User: The target is a DUF4327 domain-containing protein from Gloeothece, possibly just one domain of it, and the binder is a nanobody.

Target: MTNQVAHPMVKFQRKVTTLVESKVIKSSDSIWKLALLYGDEWSFWKKELLDFGFTMQDPVQEVLLVEAWDEE

Starting design: QVQLQESGGGLVQAGGSLRLSCAASGRISSDDAMAWFRQTPGKEREFVAAIQLSDGDTLYADSVKGRLTISRGNAKNTVSLQMNVLKPDDTAVYYCAAIDLSGIEMKKYWGQGTQVTVSS

How does this design sit?

Model: Numbering runs sequentially along each chain, not by an antibody scheme. The binder's Phe47, Ala50, Leu59, Ile99, Leu101 and Met106 cover a largely hydrophobic helical patch around the target's Trp32 and Leu36. Binder Asp57 and Glu105 form salt bridges with target Lys33 and Lys46, while binder Glu44 and Asp57 lie near like charges, target Asp40 and Asp29.

All structures and binding changes here are computed predictions, unconfirmed by measurement. Each design swaps binder residues in the template, the best design so far.

User: What does Ala50 to Arg do?

Model: It is predicted to be strongly deleterious. Ala50, in CDR2, rests against the target's Trp32, and with arginine no reliable pose emerges. A long, charged side chain probably cannot fit there.

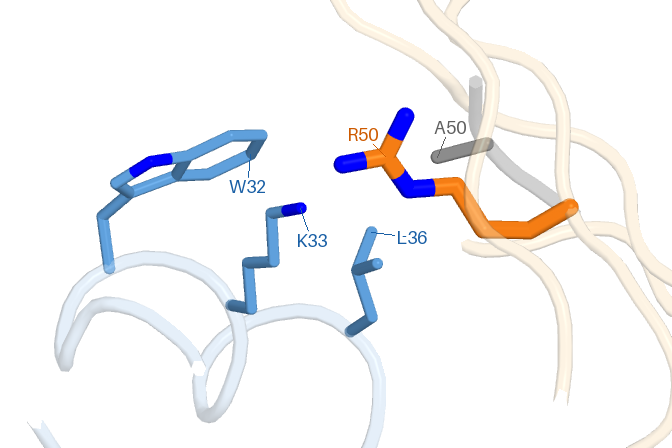
Ala50 to Arg by target Trp32, Lys33 and Leu36, with the old side chain gray, the new orange and target residues blue. These views use one predicted model apiece and draw its polar contacts as dashes; the description keeps to bonds found in a majority of the models.

User: And Leu59 to Ile with Leu101 to Trp?

Model: The pair is predicted to be highly deleterious. Leu59 in CDR2 lies against target Lys33, Leu36 and Leu37. Leu101 in CDR3 touches target Trp32, and its backbone hydrogen-bonds to Gln57. The new pose is uncertain, and neither swap can be singled out.

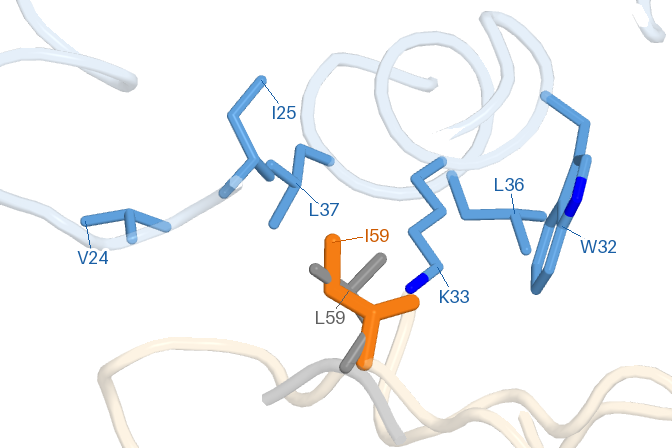
Leu59 to Ile near target Lys33, Leu36 and Leu37.

User: What about Ala33 to Leu and Asp57 to Tyr?

Model: A large deleterious effect is predicted, with no dependable pose. The binder's Ala33, in CDR1, has no lasting target contact. Tyrosine removes the charge that pairs Asp57 with target Lys33, which may contribute.

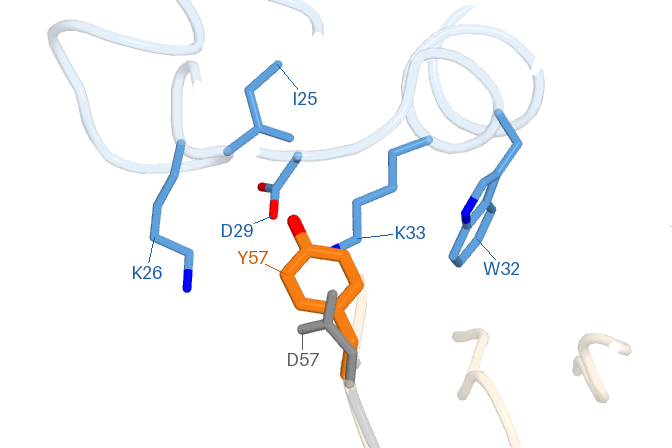
Asp57 to Tyr near target Asp29 and Lys33, overlaid on the template's pose.

User: Ala33 to Pro with Leu101 to Val?

Model: This is predicted to be deleterious. The binder's Pro33 now touches target Trp32, while Val101 trades Trp32 and Gln57 for Met56 and a backbone hydrogen bond to Lys46. Binder Glu105 loses its salt bridge to that lysine, so the rearrangement seems to cost more than it gains.

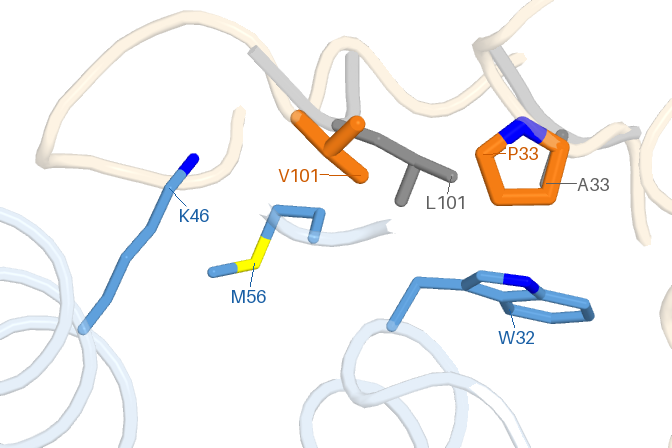
Leu101 to Val and Ala33 to Pro with target Trp32, Lys46 and Met56, the old binder overlaid on the new pose.

User: How does Leu59 to Ile fare alongside Met106 to Lys?

Model: It is predicted to be severely deleterious, and the binder cannot be placed reliably. Met106 in CDR3 nestles among target Trp32, Ala35, Leu36 and Met56, an unwelcoming place for a charge. Ile59 has also appeared in another poorly scoring pair, so either swap could be responsible.

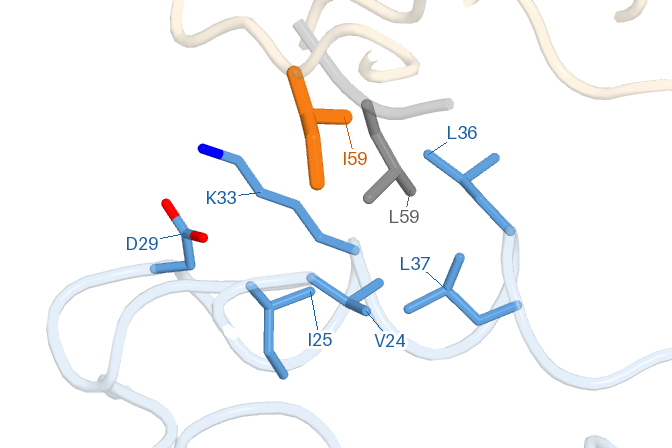
Leu59 to Ile beside target Lys33, Leu36 and Leu37.

User: Gln52 to Phe and Leu53 to Trp?

Model: These CDR2 swaps are predicted to be strongly deleterious. Gln52 only grazes target Trp32, and Leu53 has no consistent contact. Two aromatic rings might distort the loop, but no trustworthy pose shows the cause.

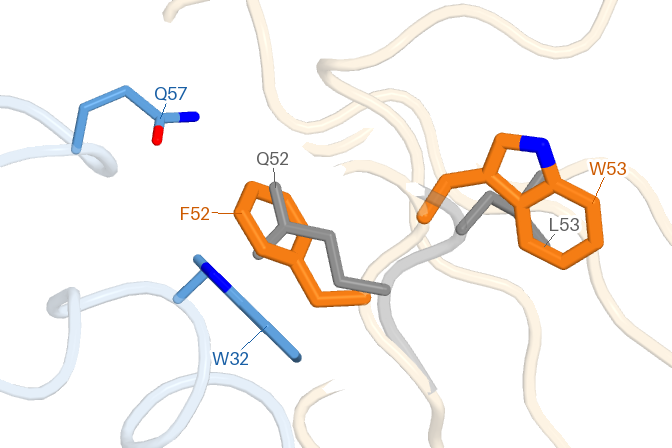
Gln52 to Phe and Leu53 to Trp near target Trp32 and Gln57, overlaid on the template's pose.

User: What happens with Asp57 to Asn and Leu101 to Ser?

Model: The design is predicted to be highly deleterious and has no settled pose. Asparagine cannot keep the salt bridge to target Lys33, and serine offers Trp32 little hydrophobic surface. Either loss could matter.

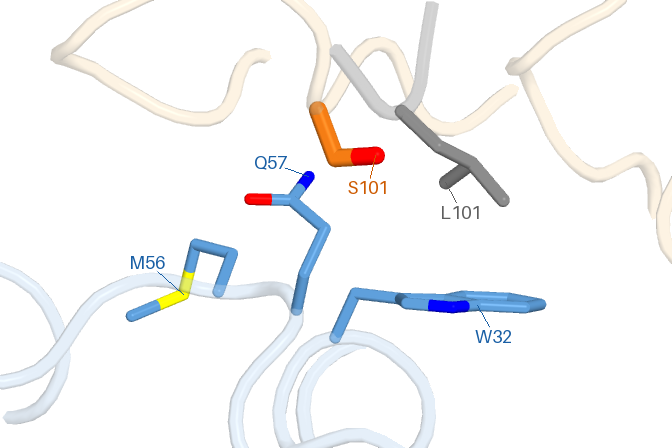
Leu101 to Ser near target Trp32, Met56 and Gln57.

User: Ala33 to Leu with Leu59 to Trp?

Model: The prediction is deleterious, though less so than for most earlier designs. The pose is again uncertain. Tryptophan may be too large for Leu59's place against target Lys33, Leu36 and Leu37, but the binder's Leu33 could equally be responsible.

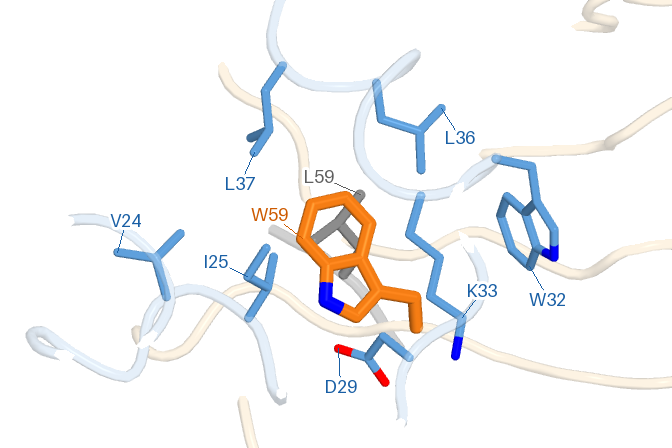
Leu59 to Trp near target Trp32, Lys33, Leu36 and Leu37.

User: Leu101 to Ile and Glu105 to Asp?

Model: Together they are predicted to be neutral. Ile101 keeps the contact with target Trp32 and the backbone bond to Gln57, and Asp105 still pairs with Lys46. Similar chemistry appears to do the same job.

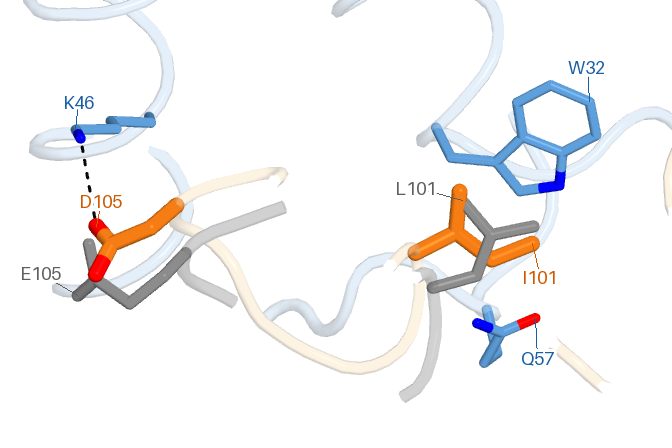
Leu101 to Ile and Glu105 to Asp with target Trp32, Lys46 and Gln57.

User: What of Ala50 to Tyr?

Model: It is predicted to be severely deleterious, leaving no credible pose. Since arginine fares similarly, the space beside target Trp32 probably needs a small residue.

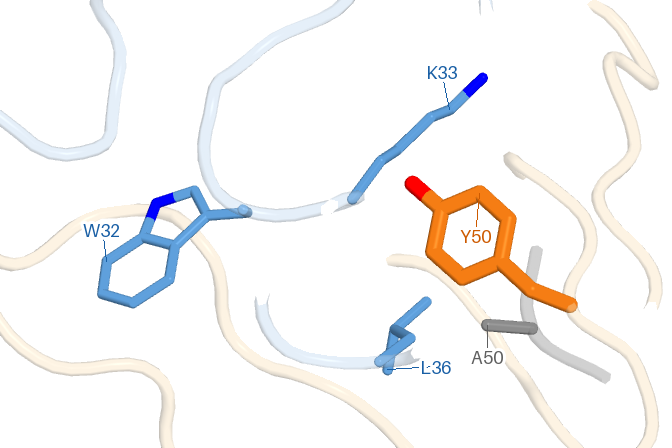
Ala50 to Tyr by target Trp32, Lys33 and Leu36.

User: Asp57 to Tyr with Leu59 to Phe?

Model: This pairing is predicted to be strongly deleterious, with an unresolved pose. Every design lacking Asp57 has fared this way, suggesting its salt bridge to target Lys33 matters, although each carries a second swap.

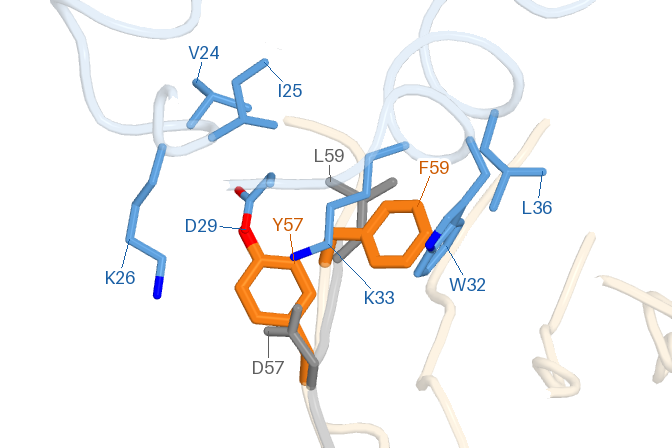
Leu59 to Phe and Asp57 to Tyr near target Asp29, Lys33 and Leu36, overlaid on the template's pose.

User: Ser30 to Asp and Gln52 to Leu?

Model: A neutral result is predicted. Position 30 in CDR1 stays without a lasting contact, and Leu52 merely brushes target Trp32, as glutamine does.

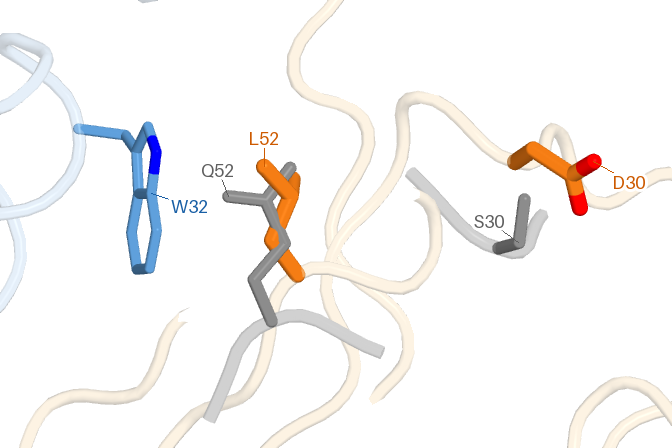
Gln52 to Leu and Ser30 to Asp, shown with target Trp32.

User: Thr58 to Arg with Ile104 to Met?

Model: This is predicted to be beneficial and becomes the template. Arg58 keeps threonine's backbone hydrogen bond to target Lys33. In CDR3, Ile104 touches target Lys46 and Leu50, whereas Met104 reaches Trp42, Leu49, Leu50, Thr55 and Met56 and forms a backbone hydrogen bond with Trp42. Binder Gln52 also gains a hydrogen bond to target Gln57. Flexible methionine filling a hydrophobic groove is the likelier explanation, though neither swap appears alone.

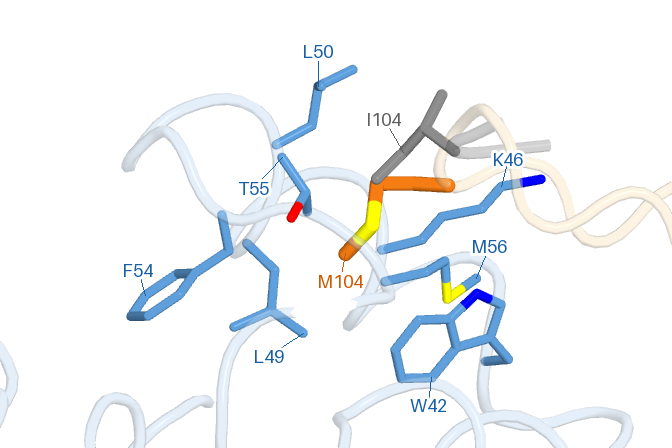
Ile104 to Met among target Trp42, Leu49, Leu50, Thr55 and Met56.

User: And Leu59 to Phe on that template?

Model: It is predicted to be beneficial, and it carries forward. Leu59 here touches target Trp32, Lys33, Leu36 and Leu37, and Phe59 keeps all but Leu36. Binder Met104 exchanges target Trp42 for Phe54, Ile99 leaves Leu36, and Asp57 moves away from the like-charged Asp29. The ring may suit this surface better, though the contacts don't clearly explain the gain. This also points toward Tyr57 as the problem in the earlier pairing, albeit on another template.

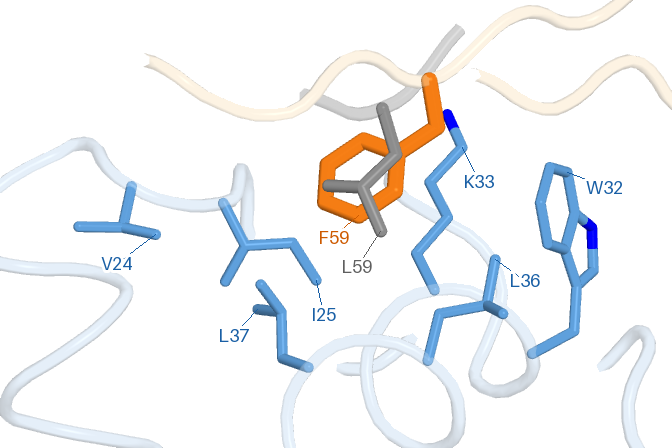
Leu59 to Phe by target Trp32, Lys33, Leu36 and Leu37.

User: Leu101 to Trp with Gly103 to Leu?

Model: The two are predicted to be beneficial and join the template. Trp101 retains leucine's contacts with target Trp32 and Met56 and adds Leu36. Gly103 only skims Met56, while Leu103 rests on target Leu50. Binder Phe59 regains Leu36 and Met104 regains Trp42, though Ala50 loses its contact with Trp32 and Gln52 its hydrogen bond there. Wider hydrophobic coverage plausibly helps, with neither swap isolated. Trp101's earlier poor showing may therefore reflect Ile59 or the older template.

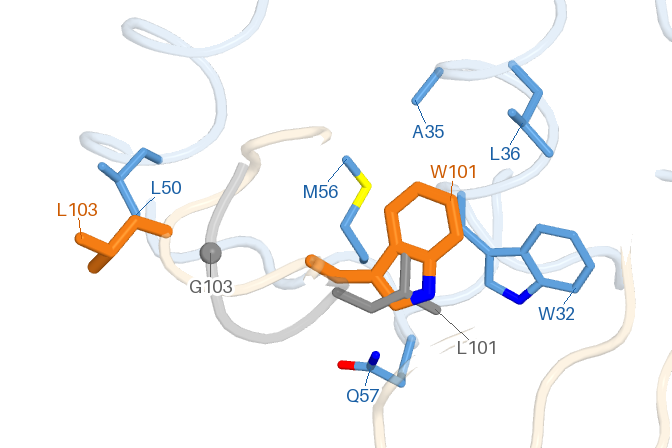
Leu101 to Trp and Gly103 to Leu with target Trp32, Leu36, Leu50 and Met56.

User: Phe59 to Glu?

Model: That is predicted to be highly deleterious, and no convincing pose remains. Phe59 now covers target Ile25, Trp32, Lys33, Leu36 and Leu37. Despite the nearby lysine, this mostly nonpolar surface probably cannot compensate for burying a carboxylate.

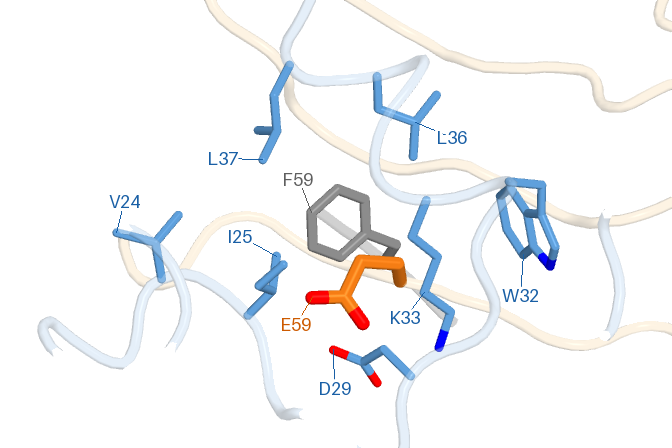
Phe59 to Glu near target Ile25, Trp32, Lys33, Leu36 and Leu37.

User: Which design is best overall?

Model: The template with Arg58, Phe59, Trp101, Leu103 and Met104. Its modelled interface is confident, and it is predicted to bind far better than the start.

Final design: QVQLQESGGGLVQAGGSLRLSCAASGRISSDDAMAWFRQTPGKEREFVAAIQLSDGDRFYADSVKGRLTISRGNAKNTVSLQMNVLKPDDTAVYYCAAIDWSLMEMKKYWGQGTQVTVSS

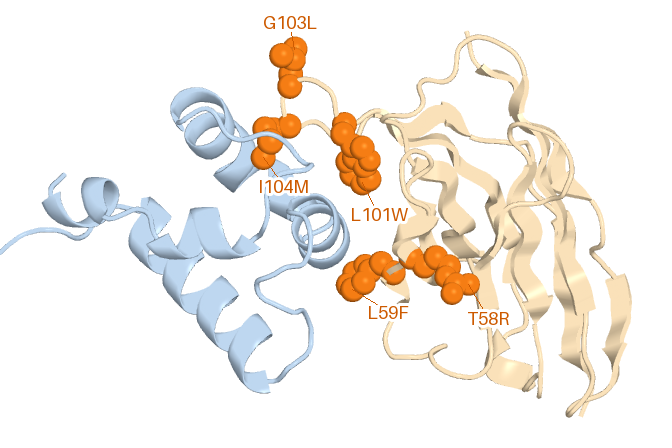
The final complex, target pale blue and binder pale orange, with side chains that differ from the start as orange spheres.

User: What does this target want from a binder?

Model: The predictions favor broad hydrophobic coverage of two neighboring areas. Around the target's Trp32 and Leu36, they favor aromatic binder residues, Phe59 and Trp101, supported by Phe47 and Met106. Along the target's Trp42, Leu49, Leu50 and Met56, they favor flexible Met104 with Leu103 beside it. Acidic residues at binder positions 57 and 105 pair with target Lys33 and Lys46, and either Glu or Asp appears to serve at 105.

They disfavor bulk at binder position 50 and an acidic side chain at 59. With less certainty, because the swaps come in pairs, they also disfavor losing Asp57, isoleucine at 59, lysine at 106, small side chains at 101, and aromatics at both 52 and 53.